Q: The target is AP-1 complex subunit sigma-1, with this sequence: MTQLKYLLLVSRQGKIRLKKWYTAMSAGEKAKIVKDLTPTILARKPKMCNIIEYNDHKVVYKRYASLYFIVGMTPDVDNELLTLEIIHRFVETMDTYFGNVCELDIIFNFSKVYDILNEMIMCDGSIAESSRKEVLHHVTVMDTMESNDNLERVLS

The starting minibinder is: PFPGIKAAAKAGLSKEQQKTLIGILKLMIKLARIIKKKKGLSIKQKRRVLIRIFIKKMKKLMKKGWTMEMLFGAIEDFMKIQQKYFPQN

Predicted structure:
């Protein structure tokens, strides 16, 4: 069964936008991972492989616009393609929810971004079998925000 | 006035770009005052309305080729504006 060790979301400037840890690690280990991976991944050229080896595990990363998605994989499971698919589905779900998702949506809606992520990846790092439709259903209860465009017109 | 934009100016933001961002932040303050007076909305709802307008303005700049680095100072200044008018407990 595929299990993730962690998921990090990092801007092009190296700012951490999201950290999620699925395995037990000390604060020092977490800090070391962030400190090591951020400059390494940001320095890689676009044509380079999306998979790197870090210590005892593989790390899969993918850039979507100004954001880098960085996922550590459990060493005994070698499923880089599924990991890339999970990153893609996470981006697609956010894009559907926010409308042309960008870094600002994550900065200002951190709670909702975590809600989406937690519907897709369980706290032990296993991948939930929920469809994108089911994920969006569970997180759209507060979808009254869609009326914001109407409020903007009224306020202008 | 806007220390975030002033810091970004020292990092290479042009005078025209600074003027654009200052104009947007002044608009955000004006909108915050209008939204604050609205009856029937919670502080959380008012904050959300202001934030969505700001994000929409920033997304328009990004479509014109502005980078997140160019916007960082304005984002910091806006965080202070929204906290001033619609504080989180």
């Amino acid at each position: 069964m595929t299990q993730l060790k962690y998921l990090l979301l990092v801007s092009r400037q190296g700012k951490i936008r999201l950290k999620k840890w699925y395995t037990a690690m000390s604060a020092g280990e977490k800090a070391k991972i962030v400190k090591d991976l951020t400059p390494t991944i940001l320095a890689r050229k676009p044509k380079m492989c999306n998979i790197i080896e870090y210590n005892d595990h593989k790390v899969v990363y993918k850039r979507y616009a100004s954001l880098y998605f960085i996922v550590g994989m459990t060493p005994d499971v070698d499923n880089e393609l599924l990991t890339l698919e999970i990153i893609h589905r996470f981006v697609e779900t956010m894009d559907t929810y926010f409308g042309n998702v960008c870094e600002l949506d994550i900065i200002f809606n951190f709670s909702k971004v975590y809600d989406i992520l937690n519907e897709m990846i369980m706290c032990d790092g296993s991948i939930a079998e929920s469809s994108r439709k089911e994920v969006l259903h569970h997180v759209t209860v507060m979808d009254t925000m869609e009326s914001n465009d109407n409020l903007e017109r009224v306020l202008s | 006035p806007f220390p975030g934009i002033k810091a970004a100016a020292k990092a290479g933001l042009s005078k025209e770009q600074q003027k654009t961002l200052i104009g947007i932040l002044k608009l955000m303050i004006k909108l915050a005052r209008i939204i604050k007076k609205k009856k029937g909305l919670s502080i959380k709802q008012k904050r959300r309305v202001l934030i969505r307008i700001f994000i929409k303005k920033m997304k328009k700049l990004m479509k014109k080729g502005w980078t997140m680095e160019m916007l960082f100072g304005a984002i910091e200044d806006f965080m202070k504006i929204q906290q001033k008018y619609f504080p989180q407990n």

A: All structures and binding effects here are computed, and only experiments could confirm them.

Q: The first step changes binder lysine 59 to leucine and phenylalanine 72 to glutamine. What happens?

A: These sit in helices 3 and 4, with unknown contacts because the starting design cannot be placed reliably on the target. The variant is predicted to bind worse. Its placement is also uncertain, so contacts offer no explanation. The start remains the incumbent, the design to beat.

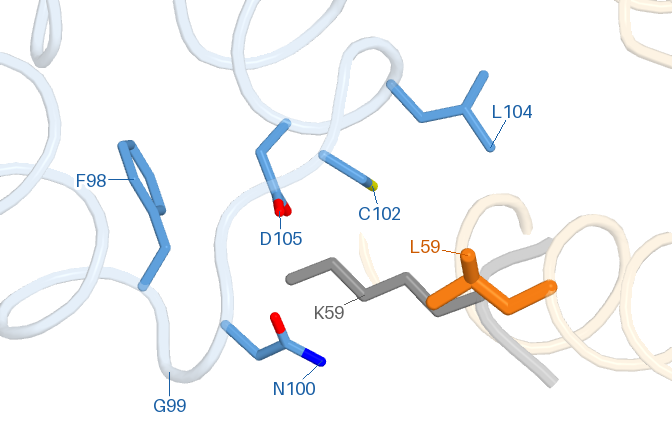
Lysine 59 to leucine near target Phe98, Cys102 and Asp105, with the old side chain gray, the new one orange and target residues blue. Here and below, any dashes link polar atoms that lie close in one sampled model; the discussion ignores those that don't recur across predictions.

Q: What about methionine 62 to leucine, in helix 3, with phenylalanine 86 to leucine, in a loop?

A: Again, the old contacts are unknown. The pair is predicted to be beneficial and becomes the incumbent. The binder now has a defined position, with Leu62 against target Cys102 and Leu86 making no lasting contact. Leucine's branched, nonpolar side chain may fit well beside the cysteine, but either mutation could be responsible.

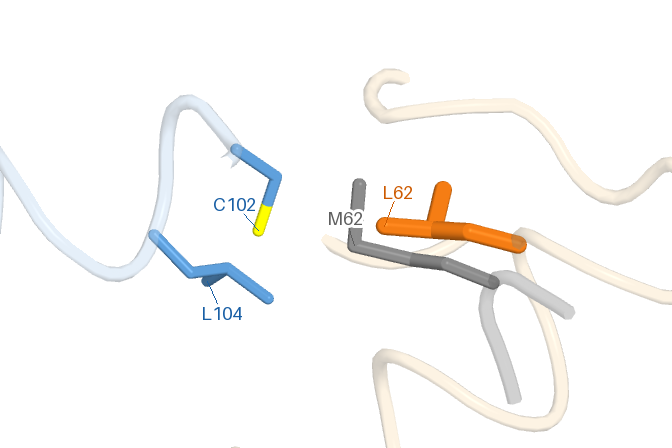
Methionine 62 to leucine, beside target Cys102 and Leu104.

Q: On that background, how does lysine 59 to leucine fare alone?

A: Binder Lys59 hydrogen-bonds to the target backbone at Phe98, Gly99 and Asn100, rests on Cys102 and forms a salt bridge with Asp105. The mutation is expected to reduce affinity sharply, and no reliable binding arrangement remains. Leucine has no charged amino group, which probably explains the loss.

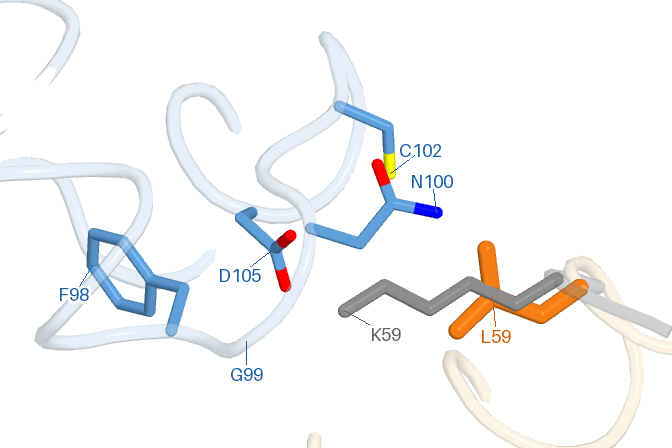
Lysine 59 to leucine, with target Phe98, Gly99, Asn100, Cys102 and Asp105.

Q: And arginine 48 to glutamine, also in helix 3?

A: The arginine only grazes target Asp143 and Glu146. Glutamine is predicted to bind far better, and is carried forward. It hydrogen-bonds to target Asn109, while binder Met68 gains contact with target Ser66. A shorter, neutral side chain with a definite partner seems to suit this spot better than a long, loosely engaged one.

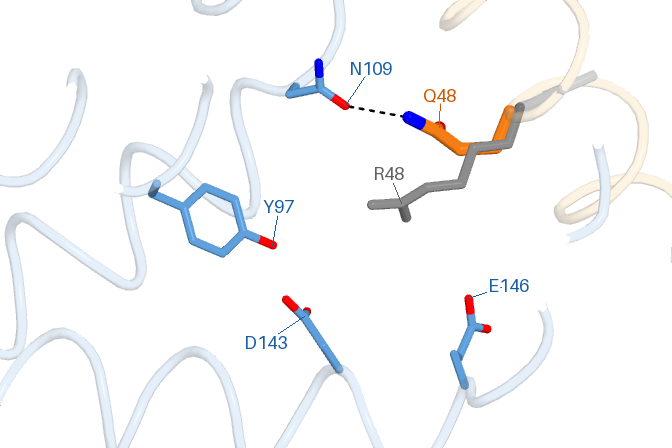
Arginine 48 to glutamine, among target Tyr97, Asn109, Asp143 and Glu146.

Q: What does methionine 79 to isoleucine do in helix 4?

A: The methionine lies against target Phe108. This step is predicted to be neutral, so the incumbent stays. Isoleucine touches the same ring, and binder Lys59 picks up a hydrogen bond to the backbone of target Asn100. Either nonpolar side chain apparently covers the ring adequately.

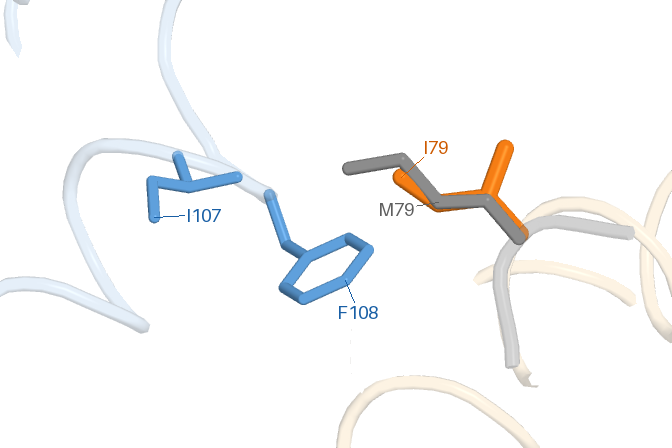
Methionine 79 to isoleucine, near target Ile107 and Phe108.

Q: Suppose valine 49 goes to isoleucine and phenylalanine 72 to glutamate?

A: Val49, in binder helix 3, contacts target Asn150 and Leu151, and binder Phe72 contacts target Gln13. Predicted binding is about the same, and neither mutation is kept. Ile49 retains the Leu151 contact, Glu72 forms a salt bridge with target Lys15, and binder Lys59 adds a bond to the target's Asn100 backbone. Binder Met68 loses target Ser66, however, so gains and losses may cancel.

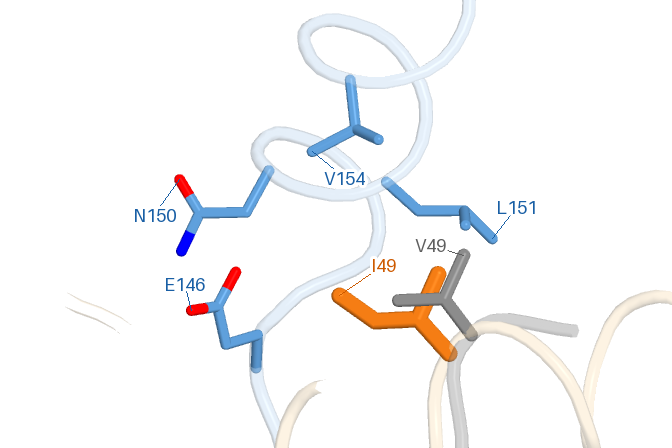
Valine 49 to isoleucine, with target Glu146, Asn150, Leu151 and Val154.

Q: How about phenylalanine 78 to methionine?

A: This helix 4 residue meets target Phe108. The mutation is disfavored by the calculation and is dropped. Methionine finds no consistent target contact, suggesting that a flexible chain cannot replace the broad, rigid face of the ring here.

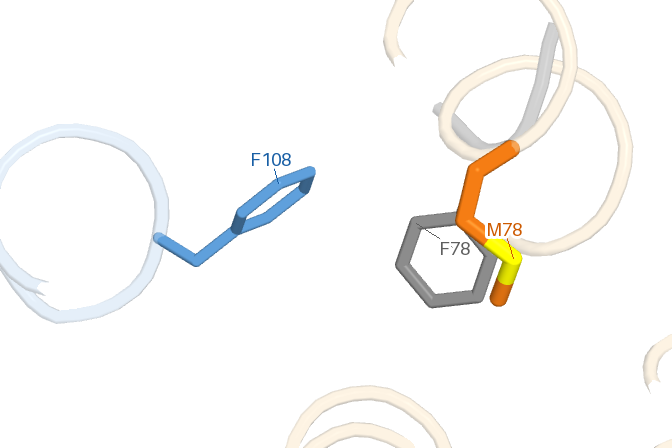
Phenylalanine 78 to methionine, beside target Phe108.

Q: What follows from phenylalanine 54 to tryptophan with isoleucine 55 to glutamine?

A: Both helix 3 residues touch target Phe108, and the isoleucine also touches target Leu104. Together the mutations are predicted to destabilize the complex greatly, leaving no dependable placement, and the incumbent holds. Tryptophan may crowd the site, or glutamine may bury a polar group against nonpolar surface; this step cannot separate the two.

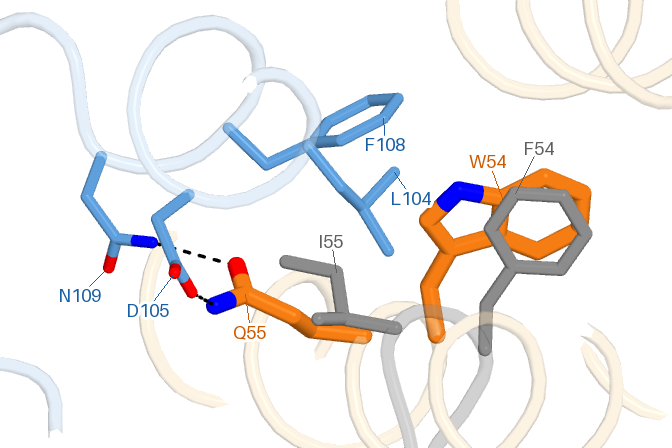
Isoleucine 55 to glutamine and phenylalanine 54 to tryptophan, near target Leu104, Asp105, Phe108 and Asn109.

Q: And arginine 52 to asparagine with isoleucine 75 to threonine?

A: Arg52, in binder helix 3, has no persistent target contact, while Ile75, in helix 4, sits against target Leu104 and Phe108. The pair is expected to enhance affinity, and both mutations join the incumbent. Asn52 still has no partner, Thr75 keeps both contacts, and binder Ile55 now also reaches target Asp105. The smaller threonine might let the helices settle closer, but neither mutation is tested alone.

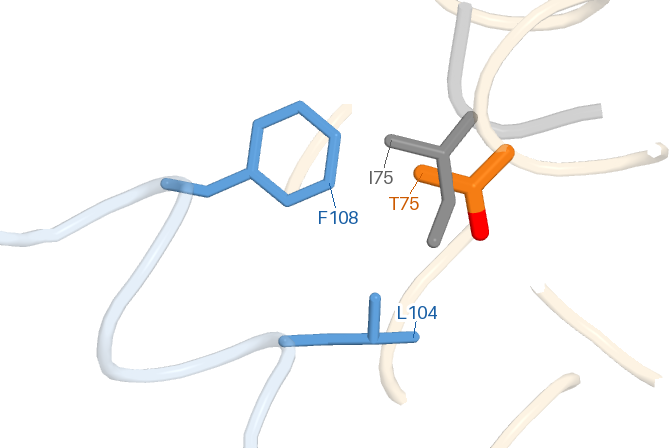
Isoleucine 75 to threonine, with target Leu104 and Phe108.

Q: Next comes lysine 59 to isoleucine with phenylalanine 78 to tyrosine. How does that compare?

A: In the incumbent, Lys59 engages the target's Phe98 and Gly99 backbone, Cys102 and Asp105, while Phe78 contacts target Phe108. This variant is predicted to bind far worse and cannot be positioned with confidence, so it is set aside. Losing the lysine could be enough, judging by the leucine result, though tyrosine's added hydroxyl may contribute.

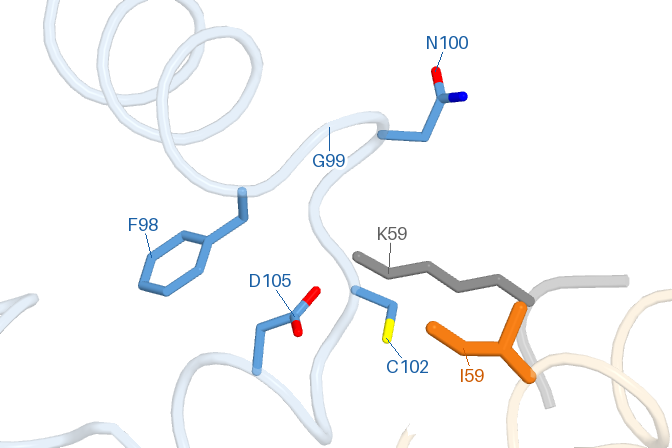
Lysine 59 to isoleucine, near target Phe98, Gly99, Cys102 and Asp105.

Q: What of glycine 4 to serine and isoleucine 22 to alanine?

A: They lie in binder helices 1 and 2, with no stable hold on the target. The calculation shows no clear preference, and the incumbent is unchanged. The replacements make no lasting contact either, which is probably why they matter so little.

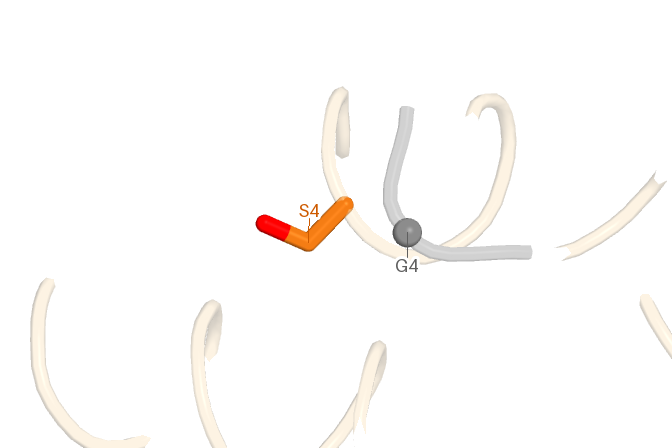
Glycine 4 to serine, with no target residue close enough to draw.

Q: And leucine 41 to methionine with isoleucine 55 to valine?

A: Leu41, in a binder loop, brushes target Leu151, and Ile55 contacts target Leu104, Asp105 and Phe108. The step is predicted to be neutral and is not adopted. Met41 has no regular partner, while Val55 keeps Leu104 and Phe108 but loses Asp105. Valine, still branched and nonpolar, seems to preserve the packing that matters.

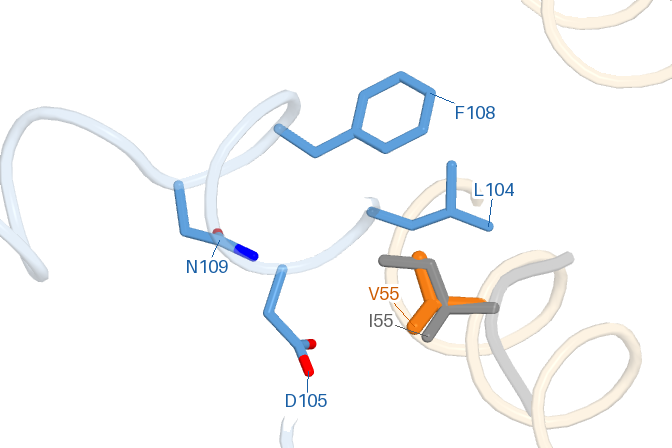
Isoleucine 55 to valine, among target Leu104, Asp105, Phe108 and Asn109.

Q: What happens with lysine 59 to phenylalanine?

A: The lysine bonds to the target's Phe98 and Gly99 backbone, lies along Cys102 and pairs with Asp105. Phenylalanine is predicted to be strongly deleterious and is discarded. Its ring rests on target Asn100, apparently a poor exchange for hydrogen bonds and a salt bridge.

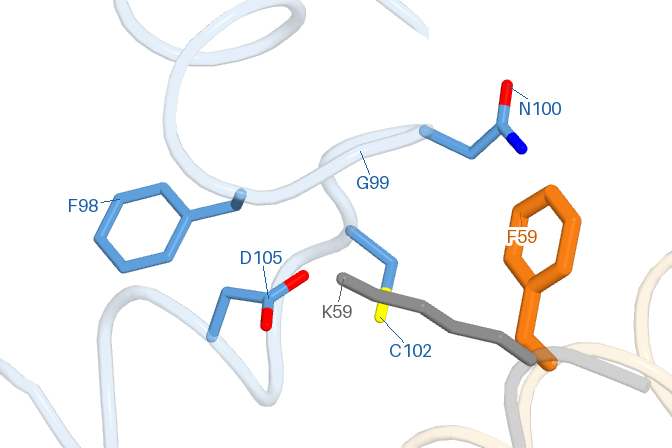
Lysine 59 to phenylalanine, with target Phe98, Gly99, Asn100, Cys102 and Asp105.

Q: How do alanine 9 to serine and phenylalanine 72 to glutamate fare?

A: Ala9, in binder helix 1, has no settled target contact, and Phe72 now lies against target Glu103. Affinity is expected to stay about level, so the incumbent remains. Ser9 is also unengaged, and Glu72 just skims target Gln13. With glutamate tolerated here in two different pairs, the ring looks dispensable.

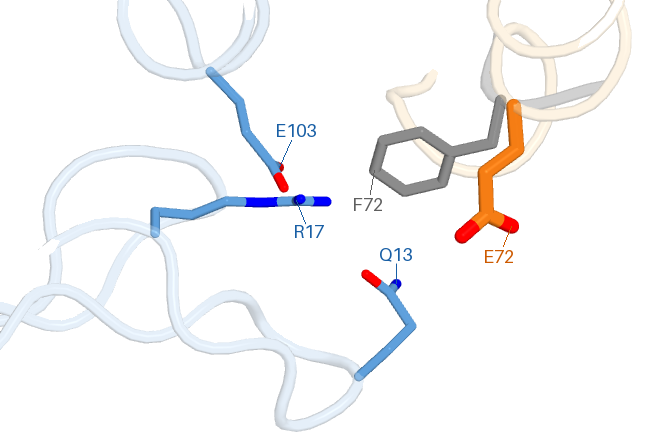
Phenylalanine 72 to glutamate, near target Gln13, Arg17 and Glu103.

Q: What about phenylalanine 54 to glutamate with phenylalanine 72 to tryptophan?

A: The old rings touch target Phe108 and Glu103, respectively. The calculation strongly disfavors this pair, and it is not kept. Glu54 makes no sustained contact, while Trp72 meets target Arg17 and Ile107. Binder Lys38 and Ile53 gain target Val154 and Leu151, respectively, and binder Met68 loses target Ser66. Trading a ring for a charge beside Phe108 is a plausible cause, although the tryptophan could share the blame.

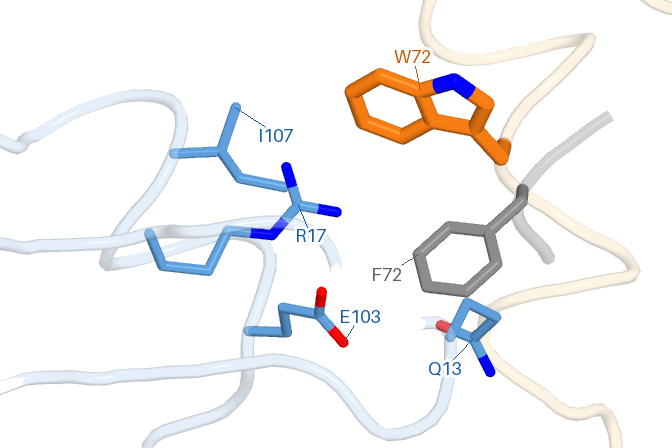
Phenylalanine 72 to tryptophan, with target Gln13, Arg17, Glu103 and Ile107.

Q: And lysine 59 to serine?

A: The lysine's target partners are still Phe98, Gly99, Cys102 and Asp105. Serine is predicted to destabilize the complex severely, so lysine stays. Ser59 scarcely reaches Cys102, and binder Lys38 gains a contact with target Val154. Polarity alone seems insufficient, since serine has neither lysine's length nor its charge.

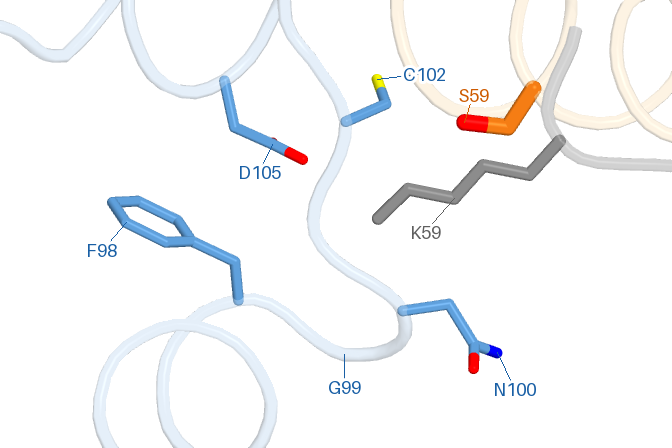
Lysine 59 to serine, near target Phe98, Gly99, Cys102 and Asp105.

Q: What comes of isoleucine 35 to phenylalanine with glutamine 45 to glutamate?

A: Ile35, in binder helix 2, has no firm target contact, and Gln45, in helix 3, lightly touches target Asn148 and Leu151. The variant is predicted to bind about as well as the incumbent, which stays. Phe35 meets target Val154, and Glu45 meets target Asn150. Binder Lys38 hydrogen-bonds to the backbone of target Ser156, and target Arg153 gains a hydrogen bond with the binder's Gly40 backbone and a contact with its Leu41. The contacts do not explain the lack of gain.

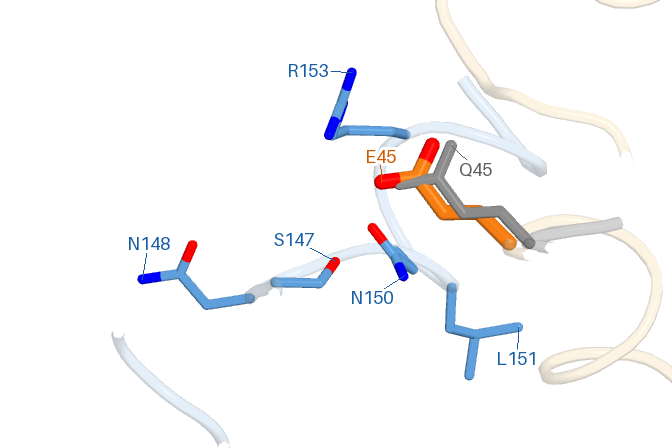
Glutamine 45 to glutamate, among target Asn148, Asn150, Leu151 and Arg153.

Q: Which design comes out best overall?

A: It carries arginine 48 to glutamine, arginine 52 to asparagine, methionine 62 to leucine, isoleucine 75 to threonine and phenylalanine 86 to leucine. It is predicted to bind far better than the start, with a confidently modelled interface.

Its sequence is: PFPGIKAAAKAGLSKEQQKTLIGILKLMIKLARIIKKKKGLSIKQKRQVLINIFIKKMKKLLKKGWTMEMLFGATEDFMKIQQKYLPQN

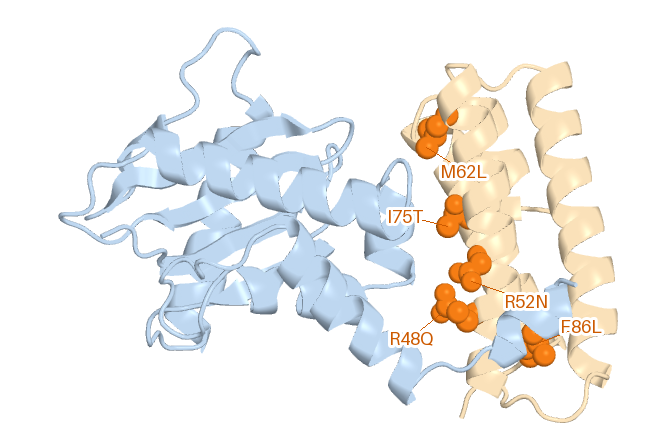
The final complex, with the target pale blue, the binder pale orange and side chains that differ from the start as orange spheres.

Q: So what does this target want from a binder?

A: The predictions favor nonpolar cover for target Leu104 and Phe108, supplied by binder helices 3 and 4. Binder Ile51, Phe54, Phe78 and Met79 meet Phe108, Met58 and Met68 meet Leu104, and Ile55 and Thr75 touch both. Binder Leu62 rests on target Cys102, and Val49 on target Leu151 and Leu155.

Among polar contacts, they favor lysine at binder position 59, long and positive enough to engage both the target backbone and Asp105, and glutamine at 48, bonding to target Asn109. Binder Glu69 pairs with target Arg12 and Gln13, though no step tests it.

The calculation tolerates valine at 55, glutamate at 72 and isoleucine at 79, and extra contacts near the end of the target chain bring no clear benefit. It argues against replacing Lys59, against giving up the ring at 78 and, on the evidence of paired mutations only, against polar or bulkier replacements at 54 and 55.